# Replacements in a nanobody against an MTH1187 family protein

The target, an MTH1187 family thiamine-binding protein from Nitrososphaerota: MITAEISLVHVGSRSGTSMSKEIAIAFDAISGIKDLRATLTPLGTQIQSNSMVDILNAINIAHEAVKSSGIKRIISIVHIDERLDKEQNLDQKVDSVINKLK

The starting nanobody: QVQLQESGGGLVQAGGSLRLSCAASGSISNVFMNGWYRQAPGKEREFVAGILRRGLLIYADSVKGRFTISRDNAKNTVYLQMNSLKPEDTAVYYCAVLAIRGLPGTRGGRVAITYWGQGTQVTVSS

A model of the two together, with the target as the first chain:
């Protein structure tokens, strides 16, 4: 299982300082990818798949979707966790931490 | 295979209104946005309005409050209602369908692809 997070950052975009529309565009496009789980979070879009190609597809599709809405420059931060010693999904990462706090 | 046809363009006085339609023939799977773009003489094509799969509406700042995008899924048609038209709105208007397509000859590769209409002229006189 591969888990990742994409956080969109851009400079010189539409008027105002809000990026919520661009985040919504990216999330909606990523959510259309078959066999990919996507979760919107306060700081980005978290994704998981059994395939690195699906993670890379999601990153590419997010950028293409945002560019198509008239944005001229995109900066993004991507964090990828490929764990080879056991299966761990996004929910289990949170549960592992929560369980240690008891 | 997939063809997009715009209609409803024409000549209109400033302050007037037009409604553009975009009919799709054939089927496109995995659409994430329907959009309208425009290109004025000597300028690059620019985004005007879009509607996402889940219904979120996106507008360029220059048309916000004047233009409304809508979609009729039963008719496979997207509309652009253009009110309070200005001379600066003069352009060729293109509809577009943005979809995710599998990339042939790859192991699971996917790309965003844009299907374009032929364009319809909108001219706003002063």
């Amino acid at each position: 299982m591969i888990t990742a997070e994409i956080s969109l950052v851009h400079v010189g975009s539409r008027s105002g300082t809000s990026m919520s529309k661009e985040i919504a565009i990216a999330f909606d496009a990523i959510s259309g990818i078959k066999d990919l789980r996507a979760t919107l979070t306060p700081l980005g879009t978290q994704i998981q798949s059994n395939s690195m190609v699906d993670i890379l597809n999601a990153i590419n599709i997010a950028h293409e979707a945002v560019k198509s809405s008239g944005i001229k420059r995109i900066i993004s931060i991507v964090h990828i966790d490929e764990r080879l010693d056991k299966e761990q999904n996004l929910d289990q990462k949170v549960d592992s931490v929560i369980n240690k706090l008891k | 295979q997939v063809q997009l046809q715009e209609s409803g363009g024409g000549l209109v006085q400033a302050g007037g209104s037009l409604r553009l339609s975009c009919a799709a023939s054939g089927s496109i799977s995995n659409v994430f946005m329907n959009g309208w773009y425009r290109q004025a003489p000597g300028k690059e094509r620019e985004f005007v309005a879009g509607i996402l799969r889940r219904g979120l509406l996106i507008y360029a700042d220059s048309v916000k409050g004047r233009f409304t995008i809508s979609r009729d899924n039963a008719k496979n048609t997207v509309y652009l209602q253009m009110n309070s038209l200005k001379p600066e709105d003069t352009a060729v208007y293109y509809c577009a369908v943005l979809a995710i397509r599998g990339l042939p000859g790859t192991r699971g590769g996917r790309v965003a692809i844009t299907y374009w209409g032929q364009g319809t002229q909108v001219t706003v006189s002063s």

The site covers helical target residues within Lys21–Gly32 and Val53–Ser69, plus neighboring loops. Numbering runs sequentially along each chain rather than following an antibody scheme. All structures and binding effects here are computed, not measured.

Each mutant is built on, and compared with, the current lead, initially the starting nanobody. Replacements are always in the binder.

## p.Leu98Tyr

Leu98 in CDR3 rests against target Ser68. What does an aromatic ring do here?

The mutant is predicted to bind more weakly. Tyr98 keeps that contact, but binder Asp61 loses a hydrogen bond to the backbone of target Ser15. The added bulk may shift the binder.

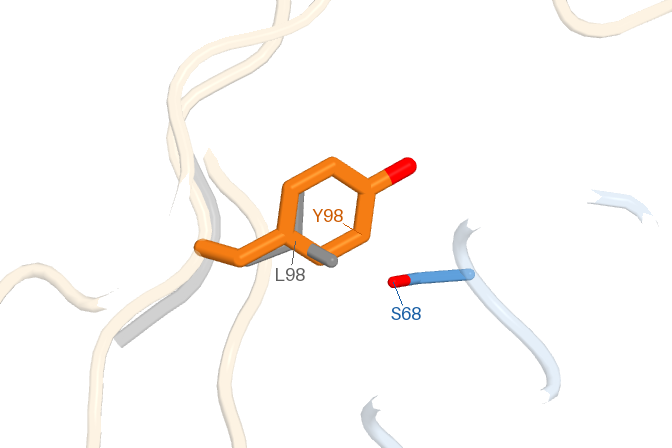
p.Leu98Tyr beside target Ser68, with the old side chain gray, the new one orange and target residues blue. Dashes in these pictures mark polar contacts in a single prediction; the discussion ignores those that don't recur across predictions.

## p.Asn30Arg, p.Ile58Ser, p.Ile100Asp, p.Gly109Glu

Asn30 hydrogen-bonds to the backbone of target Gly32, Ile58 lies against target Lys21 and Ile25, Ile100 meets target Ile61, and Gly109 grazes target Val53 and Asn57. What follows from polar and charged replacements?

Predicted affinity decreases sharply, and no reliable binding arrangement emerges. Losing two hydrophobic side chains is a plausible cause, though no single replacement can be blamed.

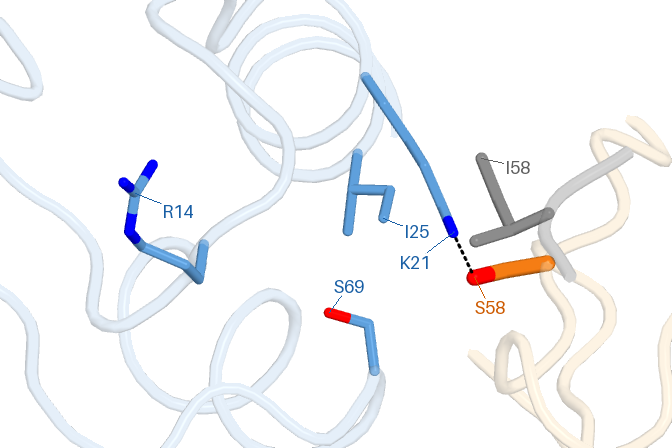
p.Ile58Ser with target Arg14, Lys21, Ile25 and Ser69.

## p.Phe32Met, p.Leu56Thr, p.Leu98Lys, p.Val111Ile

Phe32 covers target Ala29 and Ala65, and Leu98 meets target Ser68. Leu56 and Val111 only brush target Ala24 and Ile61, respectively. How does this set fare?

It is computed to be unfavorable. Met32 and Lys98 retain their partners, while Thr56 and Ile111 make no lasting contact. Binder Arg53 loses its salt bridge to target Asp28 amid other gains and losses, suggesting a poorer overall fit.

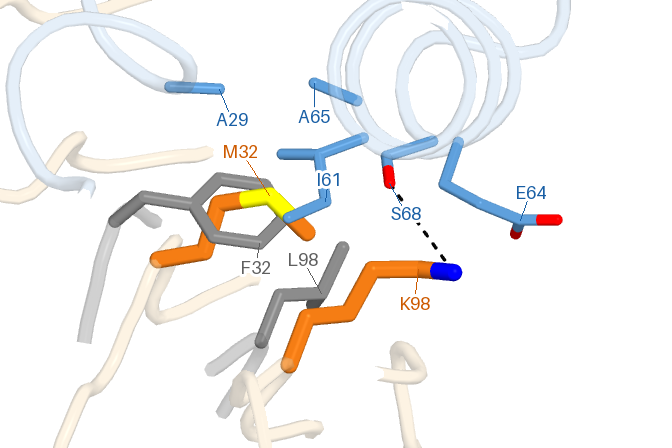
p.Phe32Met and p.Leu98Lys with target Ala29, Ile61, Glu64, Ala65 and Ser68.

## p.Ile58Tyr

Ile58 in CDR2 spans target Lys21 and Ile25. Can tyrosine do the same job?

The replacement is predicted to be damaging. Tyr58 keeps only the Ile25 contact, and the salt bridge from binder Arg53 to target Asp28 disappears. A compact, branched side chain probably fits this helix surface better.

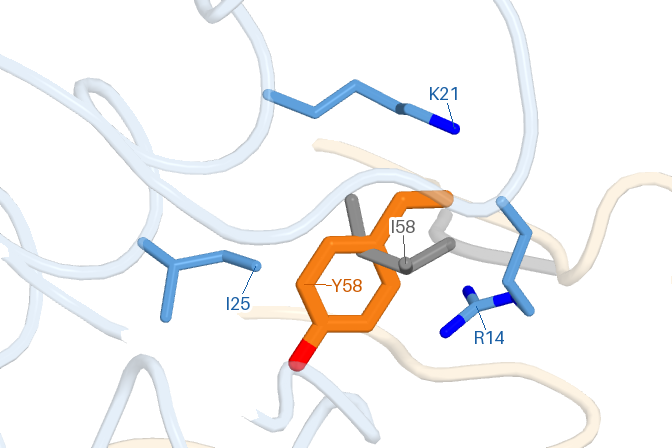
p.Ile58Tyr with target Arg14, Lys21 and Ile25.

## p.Arg110His

Arg110 in CDR3 contacts target Ile33 and Asn57, hydrogen-bonding to the latter through its own backbone. What happens with histidine?

Predicted affinity increases, and this mutant becomes the current lead. His110 sits against target Ile33 and Lys34 and hydrogen-bonds to the Lys34 backbone. A shorter, largely uncharged side chain may suit this lysine-bearing loop better than arginine.

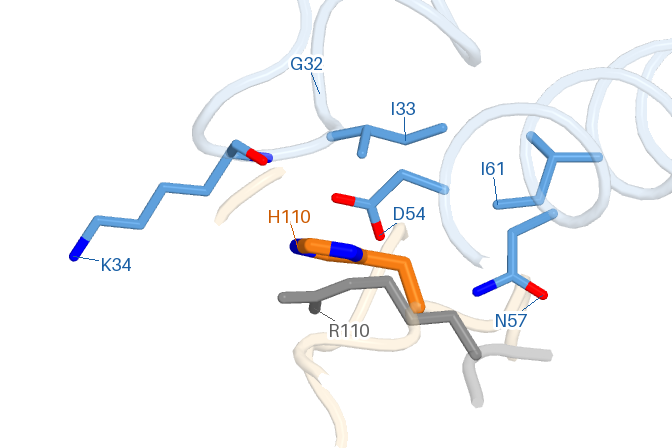
p.Arg110His with target Gly32, Ile33, Lys34, Asp54, Asn57 and Ile61.

## p.Leu57Thr, p.Gly108Ser, p.Ala112Ile

In the current lead, Leu57 skims target Lys21, Gly108 target Asp54, and Ala112 target Ile61 and Glu64. What comes of replacing all three?

The combination is predicted to stabilize the complex and is carried forward. The Thr57 backbone hydrogen-bonds to target Lys21, Ser108 settles against target Asp54, and Ile112 covers target Glu64 and Ala65. Binder Lys64 also leaves the like-charged target Lys21. Firmer contacts probably help, but the credit cannot be divided.

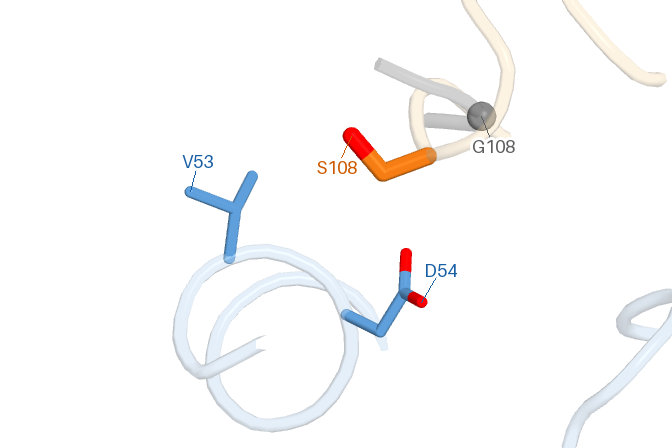
p.Gly108Ser with target Val53 and Asp54.

## p.Thr57Ser, p.Ile100Val, p.Ser108Asp

Thr57 bonds to target Lys21 and Ser108 meets target Asp54, while Ile100 now nestles among target Ala29, Gly32, Ile33 and Ile61. Do these replacements matter?

They are predicted to be tolerated, without displacing the current lead. Ser57 keeps the backbone bond, Val100 retains target Ala29 and Gly32, and Asp108 shifts to target Val53, perhaps avoiding like charge.

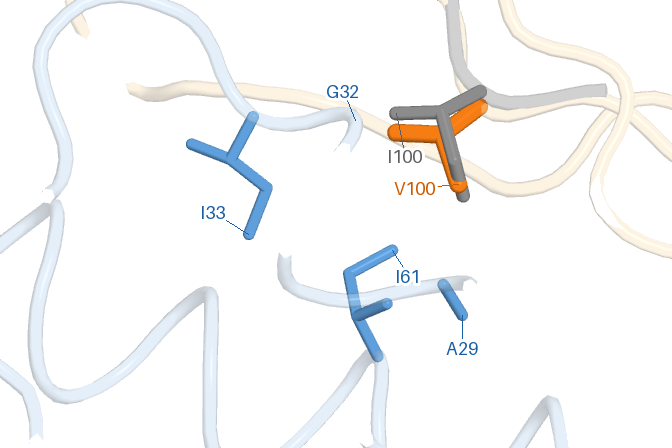
p.Ile100Val with target Ala29, Gly32, Ile33 and Ile61.

## p.Asn30Thr, p.Ile100Trp, p.Ile112Phe

Asn30 bonds to target Gly32, Ile100 occupies the patch beside it, and Ile112 covers target Glu64 and Ala65. What do a threonine and two aromatics bring?

Predicted affinity hardly moves, so the current lead stays. Trp100 hydrogen-bonds to the backbone of target Ala29, and Phe112 additionally reaches target Ala29 and Ile61. Thr30 disengages and binder His110 loses its bond to target Lys34, so gains and losses may cancel.

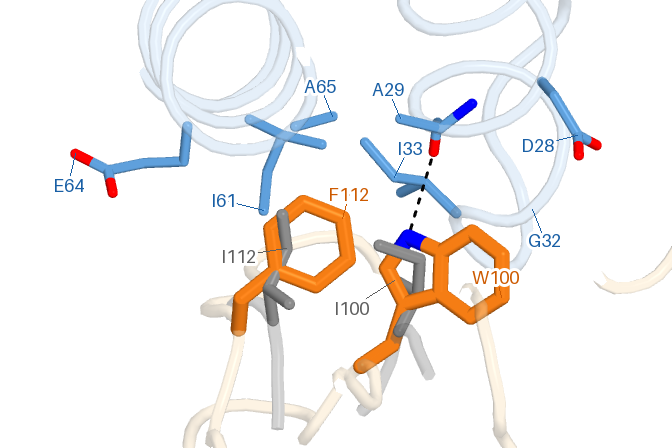
p.Ile100Trp and p.Ile112Phe with target Asp28, Ala29, Gly32, Ile33, Ile61, Glu64 and Ala65.

## p.Gly109Leu

Gly109 lies at the edge of target Asn57. What does adding a side chain do?

The change is computed to be neutral and is not kept. Leu109 reaches target Val53 and Asn57, but this extra contact apparently adds little.

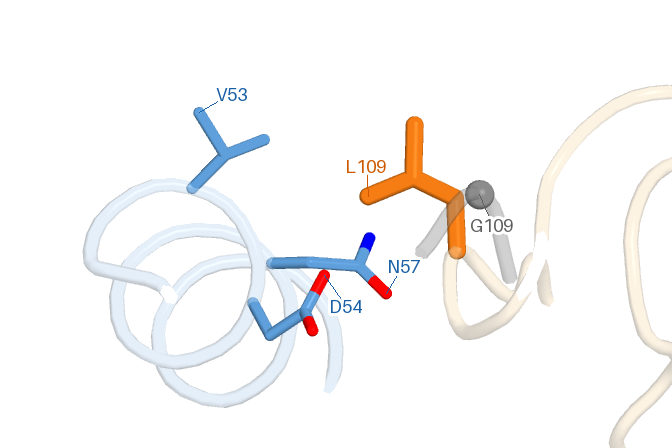
p.Gly109Leu with target Val53, Asp54 and Asn57.

## p.Arg54Lys, p.Leu56Tyr, p.Ile100Phe, p.Arg107His

Arg54 forms a salt bridge with target Asp28, Leu56 leans on target Lys21, Ile100 occupies the patch around target Ala29, and Arg107 has no regular partner. How does the complex respond?

The mutant is predicted to bind much more weakly. Lys54 scarcely reaches target Asp28, Tyr56 disengages, and Phe100 misses target Ile33 and Ile61. These losses may outweigh a new hydrogen bond from His107 to target Asp35.

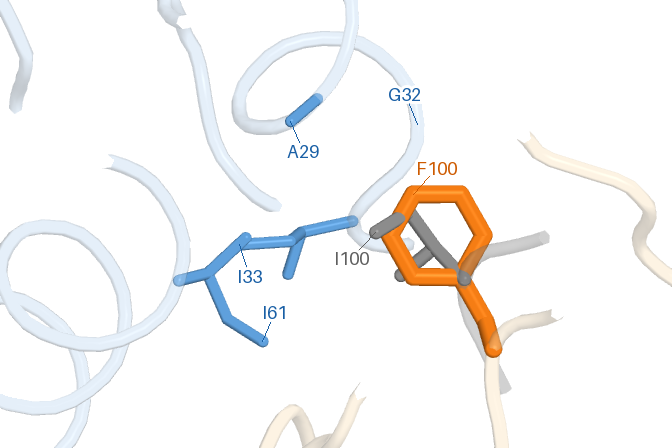
p.Ile100Phe with target Ala29, Gly32, Ile33 and Ile61.

## p.Arg54Leu, p.Ile100Asp, p.Ile112Lys

Arg54 pairs with target Asp28, while Ile100 and Ile112 cover the surface around target Ala29 and Ala65. What if the charges are redistributed?

The set is predicted to be severely damaging, leaving no credible placement on the target. It removes a salt bridge and puts charges against largely nonpolar surface, either of which could contribute.

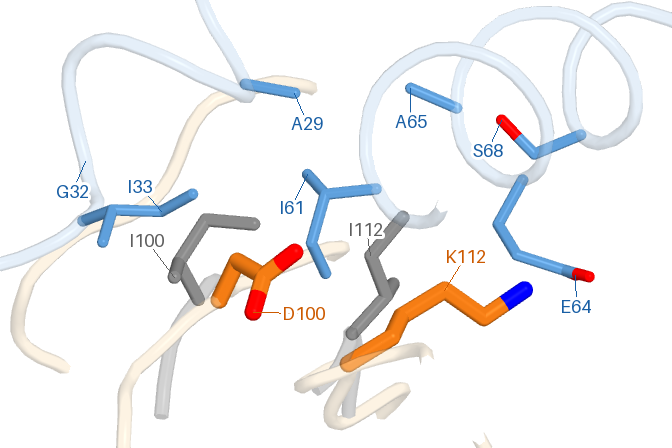
p.Ile100Asp and p.Ile112Lys, overlaid on the earlier design's pose, with target Ala29, Gly32, Ile33, Ile61, Glu64, Ala65 and Ser68.

## p.Ile113Val

Ile113 has no consistent target contact. Does shortening it register?

Predicted affinity is essentially unchanged, and the current lead remains. Val113 also stays clear of the target. Binder Arg54 loses its salt bridge to target Asp28, so that pairing may be dispensable.

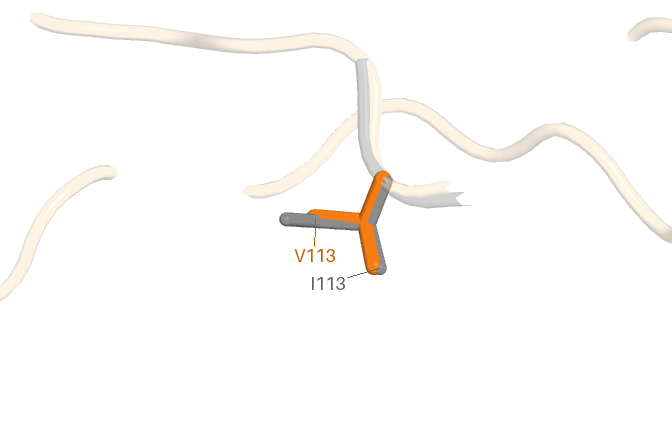
p.Ile113Val, with no target residue near enough to draw.

## p.Ile100Gln, p.Ser108His, p.Val111Ile

Ile100 sits among target Ala29, Gly32, Ile33 and Ile61, Ser108 meets target Asp54, and Val111 grazes target Ile61. What is the combined effect?

These replacements are predicted to destabilize the complex. Gln100 hydrogen-bonds to the backbone of target Ala29 and His108 to target Asp54, while Ile111 remains marginal. The new bonds may not repay the cost of stripping water from polar groups.

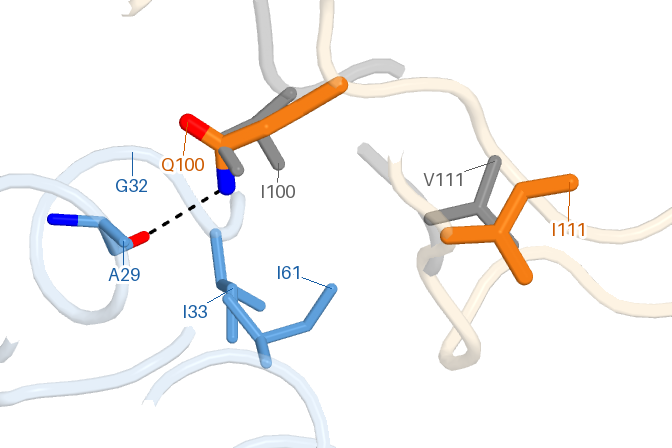
p.Ile100Gln and p.Val111Ile with target Ala29, Gly32, Ile33 and Ile61.

## p.Thr57His, p.Leu98Phe, p.Ile100Ser

Thr57 bonds to target Lys21, Leu98 now only brushes target Ser68, and Ile100 covers the patch around target Ala29. How does this trio compare?

It is computed to be strongly unfavorable. Phe98 presses on target Ser68, but His57 loses the backbone bond and Ser100 hardly reaches the target. Binder Lys64 again approaches target Lys21. Lost packing and charge repulsion may both matter.

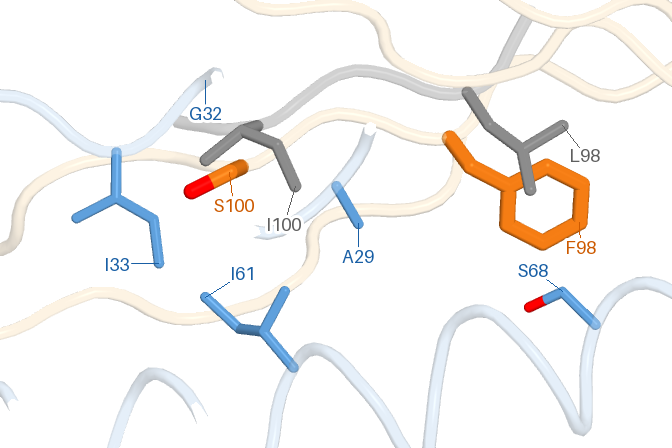
p.Ile100Ser and p.Leu98Phe with target Ala29, Gly32, Ile33, Ile61 and Ser68.

## p.Leu52Phe, p.Arg54Leu, p.Ile100Glu, p.Ser108Asn

Leu52 rests on target Ala24 and Ile25, Arg54 pairs with target Asp28, Ile100 lies by target Ala29, and Ser108 meets target Asp54. Where do these replacements lead?

Predicted affinity decreases steeply, with no dependable model of the complex. As with aspartate, an acid at binder position 100 is a suspect, though the other replacements cloud the picture.

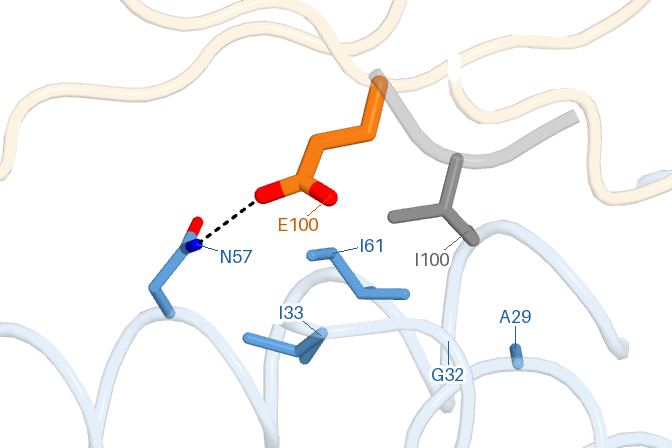
p.Ile100Glu with target Ala29, Gly32, Ile33, Asn57 and Ile61.

## p.Leu56Asp, p.Ile100Val, p.Gly102Arg, p.Gly109Leu

Leu56 contacts target Lys21, Ile100 occupies its usual patch, Gly102 has no stable partner, and Gly109 skims target Asn57. What do these four do together?

The mutant is predicted to bind more tightly and becomes the current lead. Val100 holds target Ala29 and Gly32, Leu109 meets target Asn57, and binder Phe32 gains target Ile25. Both Val100 and Leu109 appeared in neutral mutants, and neither Asp56 nor Arg102 engages the target steadily, so the contacts do not readily explain the gain.

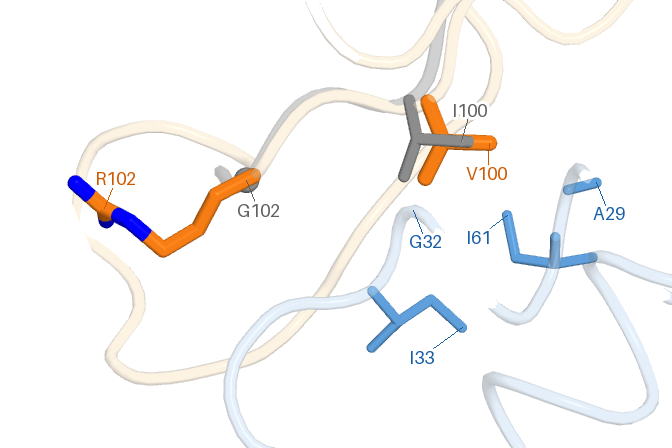
p.Ile100Val and p.Gly102Arg with target Ala29, Gly32, Ile33 and Ile61.

## The resulting design

The best design carries p.Leu56Asp, p.Leu57Thr, p.Ile100Val, p.Gly102Arg, p.Gly108Ser, p.Gly109Leu, p.Arg110His and p.Ala112Ile. It has a confidently modeled interface and is predicted to bind far more tightly than the starting nanobody.

Its sequence: QVQLQESGGGLVQAGGSLRLSCAASGSISNVFMNGWYRQAPGKEREFVAGILRRGDTIYADSVKGRFTISRDNAKNTVYLQMNSLKPEDTAVYYCAVLAVRRLPGTRSLHVIITYWGQGTQVTVSS

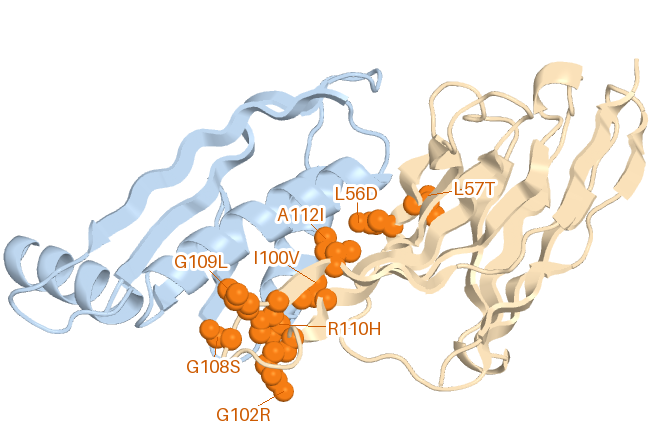
The final complex, with the target pale blue, the binder pale orange and side chains that differ from the start as orange spheres.

## What this target wants

The predictions favor hydrophobic cover over target Ile25, Ala29, Gly32, Ile61 and Ala65, supplied by binder Phe32, Leu52, Ile58, Val100 and Ile112. Around this core, binder Arg53 and Arg54 pair with target Asp28, and Thr57, Ser108 and His110 hydrogen-bond to target Lys21, Asp54 and Lys34, respectively. Framework Tyr37, Phe47 and Asp61 engage target Ser68, Ser69 and Ser15. Histidine at 110 is the only predicted gain traced to one replacement.

The predictions argue against tyrosine at binder positions 58 and 98. Less certainly, because these were tested only in combination, they disfavor acidic or other polar residues at 100, serine at 58, lysine or phenylalanine at 98, lysine at 112, and replacing Arg54. At position 100, they favor valine or isoleucine.